# Mutating a nanobody against a RelE/ParE family toxin

The target is a type II toxin-antitoxin system RelE/ParE family toxin.

Target sequence: MWEVKVGKDVLKRAEKLPPANRKKLLEFIRGLYVTPFPQGFDVVPVKGKKAKKFGKRGVYRVRIGDYRLIYTVNWEDRIISLVELNPRGRAYK

Starting nanobody, numbered sequentially along the chain: QVQLQESGGGLVQAGGSLRLSCKASGISLSSSLTTWYRQAPGKERELVALIQPGGITLTVDSVKGRFTISRDNVQNTVYLEMNNLKPEDTAVYYCNALSRVRNGEYWGQGTQVTVSS

Co-folded model of the target and the binder:
Amino acid sequence: MWEVKVGKDVLKRAEKLPPANRKKLLEFIRGLYVTPFPQGFDVVPVKGKKAKKFGKRGVYRVRIGDYRLIYTVNWEDRIISLVELNPRGRAYK
Amino acid sequence: QVQLQESGGGLVQAGGSLRLSCKASGISLSSSLTTWYRQAPGKERELVALIQPGGITLTVDSVKGRFTISRDNVQNTVYLEMNNLKPEDTAVYYCNALSRVRNGEYWGQGTQVTVSS
């Protein structure tokens, strides 16, 4: 199983999510304890400059309703970190 | 042998309070992800709240500000403190634990909560 860390900004934004998206986020977080890629979620890798700022960690994005959650996977330490939760249409940087 | 035992359910008037307990044996809840679920008659089971090993808690919107999940590491027990109860909170409440040490998922038998108007 994995250790899952929820970033401070992600926690704050999770409190303001619409009810269905908040429920889906909690289900996704629970799934991450078992696997970096929970079934039933559309996970894609993040590439480019944004991915490079996390070094050797894998960077992924998942759709939670009209929001996008960015998380990192430290394969060596088996740690998953939730780092950004943004509305649809926000450009990656 | 791993066991989760829920207790603290019952019948309560709307606006009232209950505290549910989930006592574990065979695993440590301080190193587990503990989740409260509930299931109302004729409905699918739904997540209510979770507490991480590190103590961070998250709740669904429908119970935000009314329910609090907490853990007592000495008693190896996770609580769900329910305030300002509403008839729509009527359900069987289940405790679930994902144990990293045991690499397993465990369920309690459930405790009934009934909120009358």

All structures and binding effects here are computed predictions that experiments would have to confirm.

## Trial 1: Thr59Ser + Gly104Arg

The nanobody's Thr59, in CDR2, hydrogen-bonds through its backbone to target Arg22, while Gly104 in CDR3 only grazes target Met1. With serine and arginine in their places, predicted affinity increases, and this becomes the working design.

Ser59 keeps the backbone bond, which needs no particular side chain, and Arg104 still only grazes Met1. Nanobody Arg100 stops packing against Met1. These contacts do not explain the gain, and neither mutation can be credited alone.

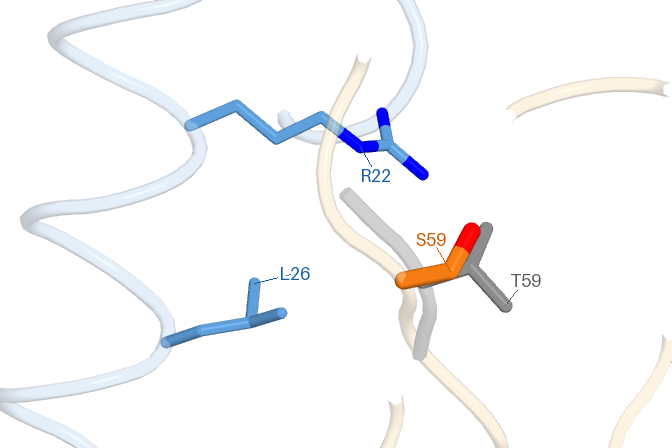
Thr59Ser, with the old side chain in gray, the new one in orange, and target Arg22 and Leu26 in blue. These views use one predicted model apiece and draw its polar contacts as dashes; a bond that most other predictions lack is treated as absent in the text.

## Trial 2: Gln52Leu

Gln52 in CDR2 donates or accepts hydrogen bonds with target Tyr33 and the backbone of target Val4. Predicted affinity is higher with leucine, so the mutation is carried forward.

Leu52 gives up those bonds and lies in light contact with target Val4, Val6 and Tyr33. This largely nonpolar patch may suit leucine better than an amide, whose hydrogen bonds must repay the cost of shedding water.

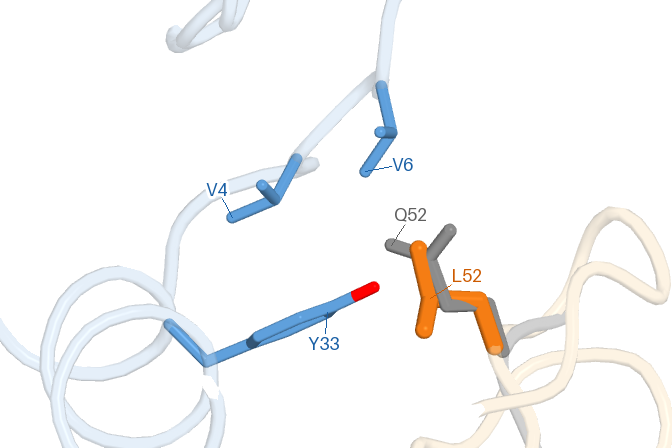
Gln52Leu beside target Val4, Val6 and Tyr33.

## Trial 3: Arg102Ser

Arg102 in CDR3 has no persistent contact with the target. Changing it to serine leaves predicted affinity about the same, and the working design keeps arginine.

Ser102 finds no steady partner either. The position appears to lie outside the interface, where losing a long, charged side chain matters little.

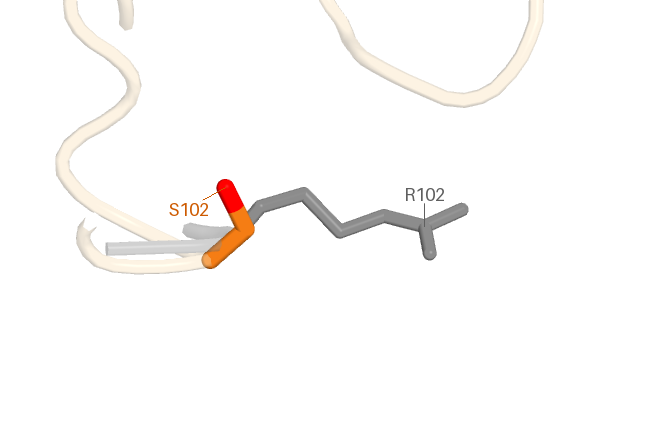
Arg102Ser, with no target residue near enough to be drawn.

## Trial 4: Leu50Ser

Leu50 in CDR2 rests against Leu26 on a target helix. The serine variant is much less likely to bind, by the model, and is set aside.

Ser50 hardly reaches Leu26, and a salt bridge between nanobody Arg100 and target Glu3 also disappears. The likely cause is that a small polar side chain leaves a gap where two leucines shielded each other from water.

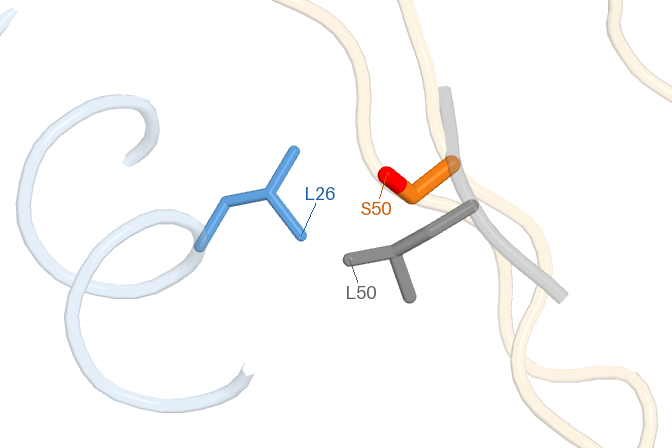
Leu50Ser next to target Leu26.

## Trial 5: Ile56Thr

Ile56 in CDR2 packs against target Leu11, another helix residue. Predicted affinity is essentially unchanged with threonine, so Ile56 stays.

Thr56 still meets Leu11. The contact apparently does not require the full hydrophobic bulk of isoleucine.

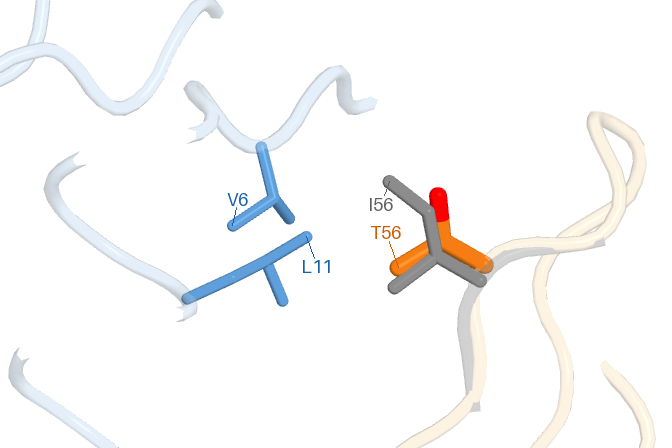
Ile56Thr with target Val6 and Leu11.

## Trial 6: Arg104Met

Arg104, introduced in the first trial, brushes target Met1. Methionine here makes no appreciable difference to predicted affinity and is not adopted.

Met104 makes the same glancing contact, which suggests that the positive charge at this position is dispensable. Elsewhere, nanobody Lys64 gains a salt bridge to target Glu15 without evident net benefit.

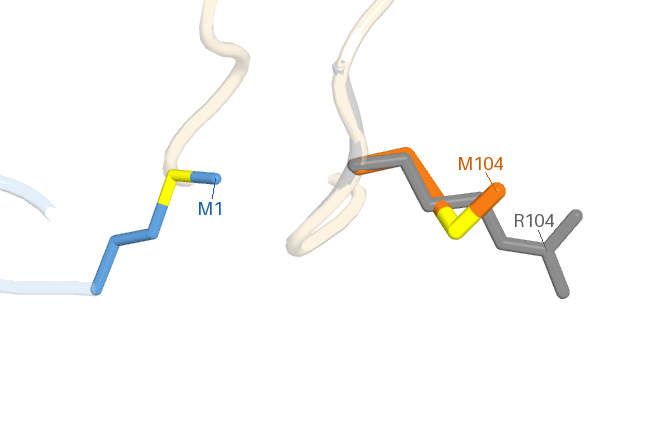
Arg104Met near target Met1.

## Trial 7: Thr35Leu

Thr35 in CDR1 only just reaches Arg30 on a target helix. Predicted affinity increases with leucine, which joins the working design.

Leu35 packs against Arg30. Arginine has a hydrocarbon stem beneath its charged tip, and the longer, nonpolar leucine probably fills the space beside it better. Other shifts may contribute: nanobody Arg100 gains a hydrogen bond to the backbone of target Asp77, while nanobody Tyr37 and Pro53 lose their packing with target Arg30 and Tyr33, respectively.

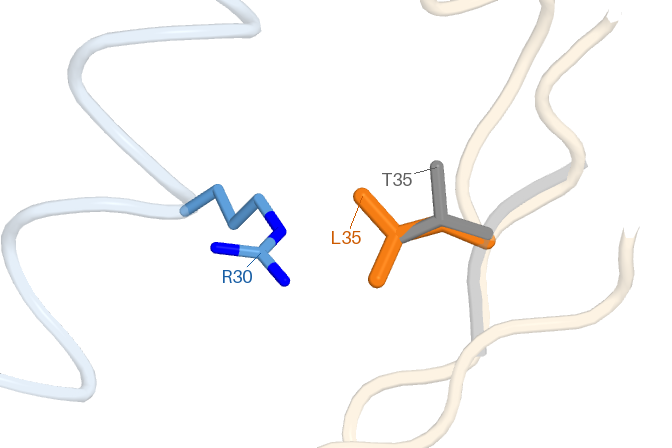
Thr35Leu beside target Arg30.

## Trial 8: Leu98Gly

Leu98 in CDR3 nestles among target Met1, Arg30 and Tyr33. When it becomes glycine, predicted affinity decreases sharply, and the leucine is retained.

Gly98 keeps only a faint contact with Met1. Removing the side chain probably empties a space between the target's N-terminus and its helix, and glycine may also make CDR3 more flexible.

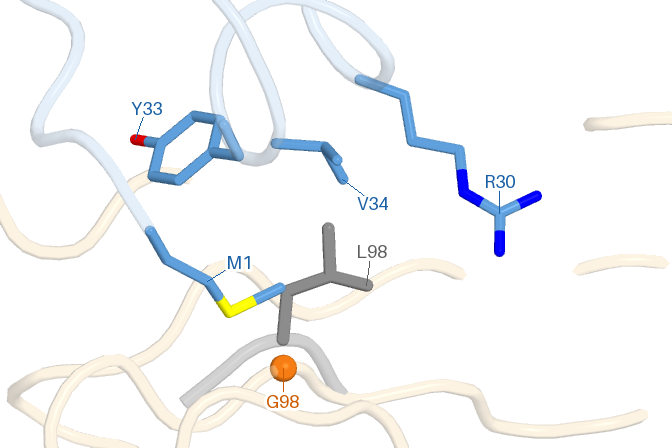
Leu98Gly among target Met1, Arg30, Tyr33 and Val34.

## Trial 9: Leu52Glu + Arg100Gly

Leu52 lightly touches target Val4, Val6 and Tyr33. Arg100 in CDR3 packs against target Met1 and Glu3, forms a salt bridge with Glu3, and hydrogen-bonds to the backbone of target Asp77 and Arg78. Predicted affinity is far lower for the double mutant, and neither change is kept.

Glu52 skims Val4 and Tyr33, while Gly100 has only marginal contact with Met1. Losing arginine's polar network and placing a charge by a nonpolar patch could both be costly, but this trial cannot separate them.

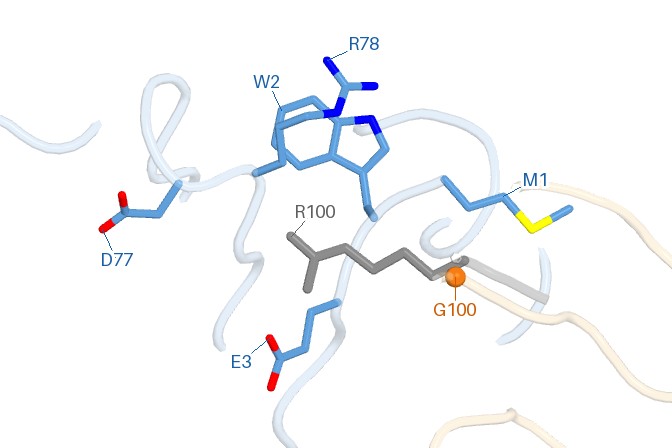
Arg100Gly with target Met1, Trp2, Glu3, Asp77 and Arg78.

## Trial 10: Asn96Val + Asn103Leu

Both CDR3 asparagines make hydrogen bonds, Asn96 to target Arg30 and Asn103 to the backbone of target Met1. With valine and leucine instead, the nanobody is far less likely to bind, by the model. The working design stands.

Val96 scarcely meets Arg30, and Leu103 lies against Met1 without the bond. Nanobody Tyr37 gains packing with Arg30, as do nanobody Leu52 and Pro53 with target Tyr33. However, nanobody Leu98 loses its packing with Tyr33, and Arg100 loses its bond to target Asp77. The added nonpolar contact seems a poor substitute for the hydrogen bonds, though either mutation could account for most of the loss.

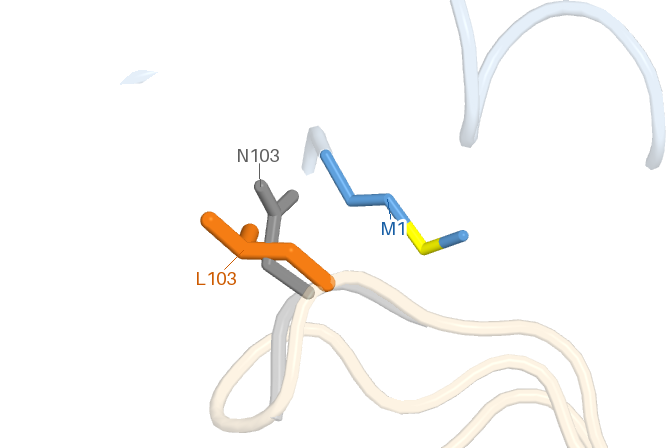
Asn103Leu next to target Met1.

## Trial 11: Arg100Tyr

Here Arg100 changes alone, at the spot where it links target Met1, Glu3 and the backbone of Asp77 and Arg78. Predicted affinity is lower with tyrosine, so arginine remains.

Tyr100 packs against target Met1, Trp2 and Glu3 but makes neither the salt bridge nor the backbone bonds. The site seems to reward arginine's positive charge and hydrogen-bond donors beyond bulk alone.

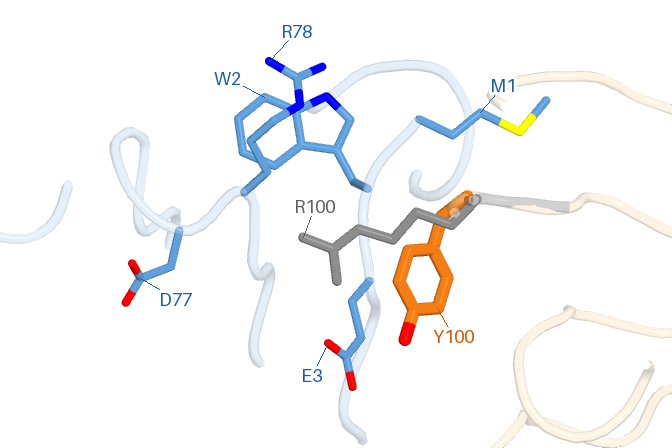
Arg100Tyr with target Met1, Trp2, Glu3, Asp77 and Arg78.

## Trial 12: Arg104Leu

Arg104 sits at the edge of contact with target Met1. Leucine leaves predicted affinity roughly level, and the working design is unchanged.

Leu104 engages Met1 just as loosely. With arginine, methionine and leucine performing alike, this position looks peripheral.

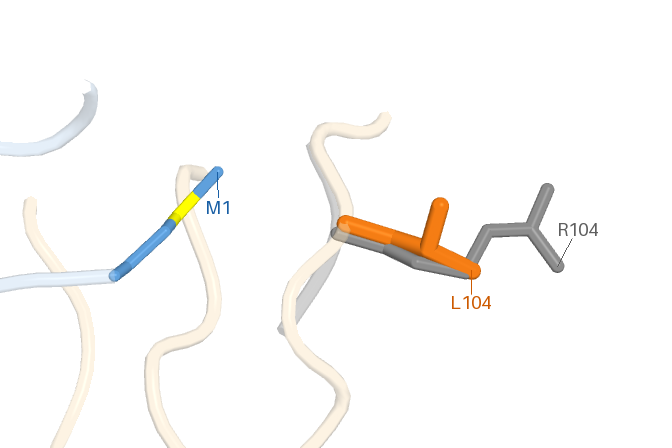
Arg104Leu near target Met1.

## Trial 13: Leu35Thr + Arg100Ser

Leu35 leans on target Arg30, and Arg100 contacts target Met1, Glu3, Asp77 and Arg78. Restoring threonine at 35 while placing serine at 100 makes predicted affinity decrease steeply, and the pair is discarded.

Thr35 and Ser100 have only slight contact with Arg30 and Met1, respectively, although nanobody Tyr37 packs against Arg30 again. Both mutations probably contribute, since one undoes the gain of trial 7 and the other removes the polar contacts implicated in trial 11.

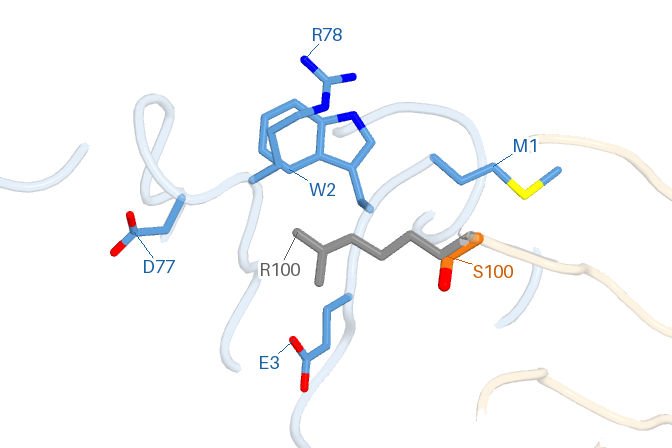
Arg100Ser with target Met1, Trp2, Glu3, Asp77 and Arg78.

## Trial 14: Leu98Phe + Arg100His

Leu98 fits against target Met1, Arg30 and Tyr33, while Arg100 ties target Met1 and Glu3 to the backbone of Asp77 and Arg78. The variant carrying phenylalanine and histidine has much lower predicted affinity and is not carried forward.

Phe98 keeps leucine's partners and adds target Val34. Packing also appears between nanobody Tyr37 and Arg30, and between nanobody Leu52 and target Val6 and Tyr33. His100 rests on Met1 and bonds to its backbone, but loses the links to Glu3, Asp77 and Arg78. The shorter, mostly neutral histidine is a plausible cause, though crowding by phenylalanine cannot be excluded.

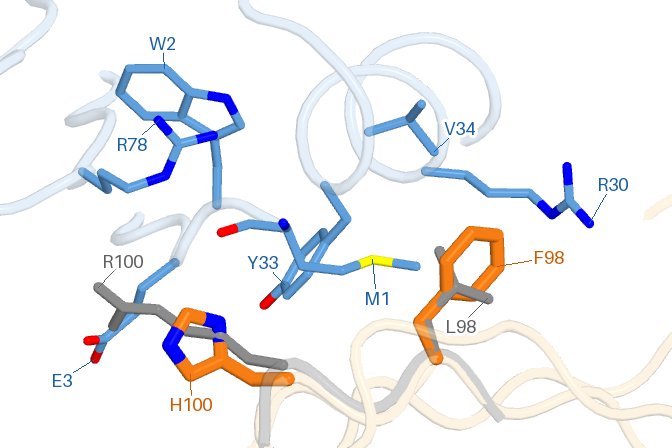
Leu98Phe + Arg100His with target Met1, Trp2, Glu3, Arg30, Tyr33, Val34 and Arg78.

## Trial 15: Leu58Val

Leu58 in CDR2 spans target Leu11 and Leu26. Predicted affinity decreases greatly with valine, so the working design keeps leucine.

Val58 packs against target Arg22 and Leu26 but no longer against Leu11, while nanobody Leu52 settles onto target Val6 and Tyr33. Valine is also hydrophobic, so the likely problem is shape: it is shorter and branches nearer the backbone, leaving it unable to bridge the two target leucines.

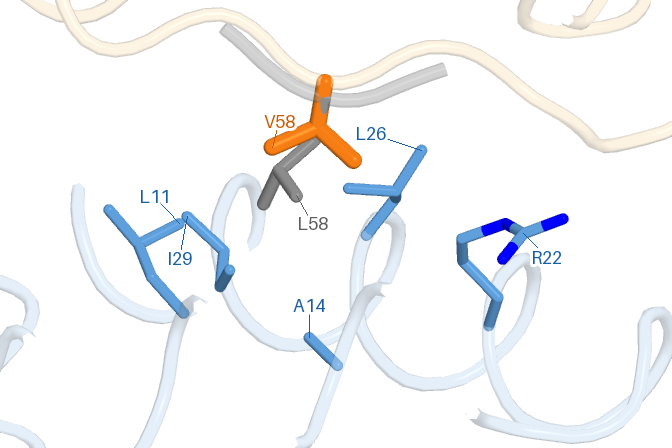
Leu58Val among target Leu11, Ala14, Arg22, Leu26 and Ile29.

## Trial 16: Ile56Ser

Ile56 lies against target Leu11. The serine variant is about as likely to bind, by the model, and isoleucine is kept.

Ser56 maintains the Leu11 contact, and nanobody Leu52 gains packing with target Val6 and Tyr33. Together with the threonine result, this suggests that side-chain size and hydrophobicity matter little at position 56.

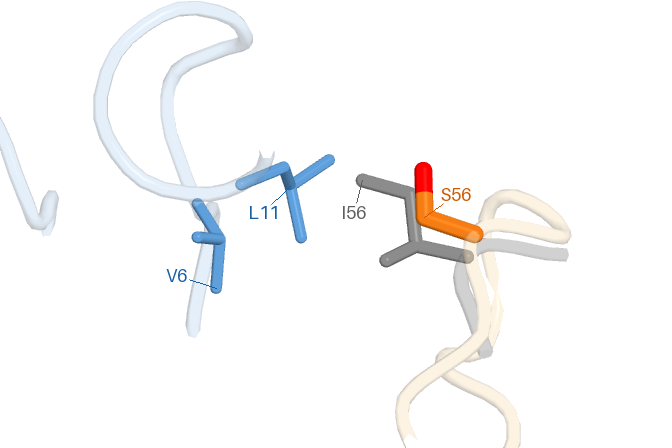
Ile56Ser with target Val6 and Leu11.

## Final design: Thr35Leu + Gln52Leu + Thr59Ser + Gly104Arg

The best design overall is the working design from trial 7. Its predicted affinity is much higher than that of the starting nanobody, and its interface is modelled with confidence.

Final sequence: QVQLQESGGGLVQAGGSLRLSCKASGISLSSSLTLWYRQAPGKERELVALILPGGITLSVDSVKGRFTISRDNVQNTVYLEMNNLKPEDTAVYYCNALSRVRNREYWGQGTQVTVSS

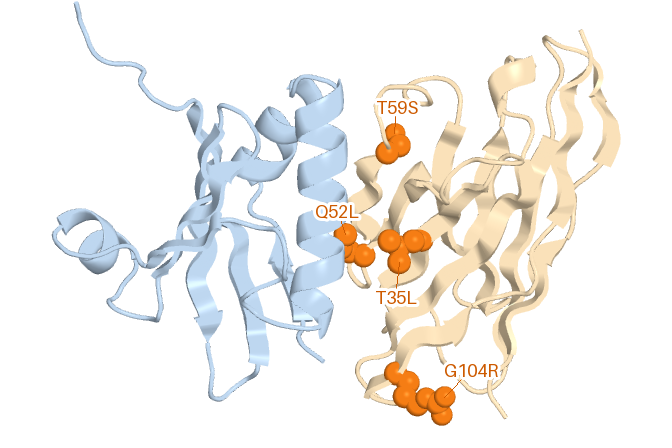
The final complex, with the target in pale blue, the nanobody in pale orange and the side chains that differ from the start as orange spheres.

## What this target wants from a binder

The predictions favor nonpolar side chains long enough to reach the target's helices. Nanobody Leu50 covers target Leu26, Leu58 bridges target Leu11 and Leu26, Leu35 flanks target Arg30, and Leu98 sits among target Met1, Arg30 and Tyr33. Leucine is also preferred to glutamine at 52, despite its light contacts.

Among polar residues, the clearest preference is for arginine at nanobody position 100, pairing with target Glu3 and the backbone of Asp77 and Arg78. Asn96 and Asn103, which bond to target Arg30 and Met1, are favored too, though tested only together. Nanobody Tyr37 and Glu105 add a hydrogen bond and a salt bridge to Arg30, but their importance is untested.

Nanobody positions 56, 102 and 104 tolerate the substitutions tried. The predictions argue against shortening the leucines at 35, 50, 58 and 98, and against trading CDR3's hydrogen bonds and the Arg100 salt bridge for extra packing.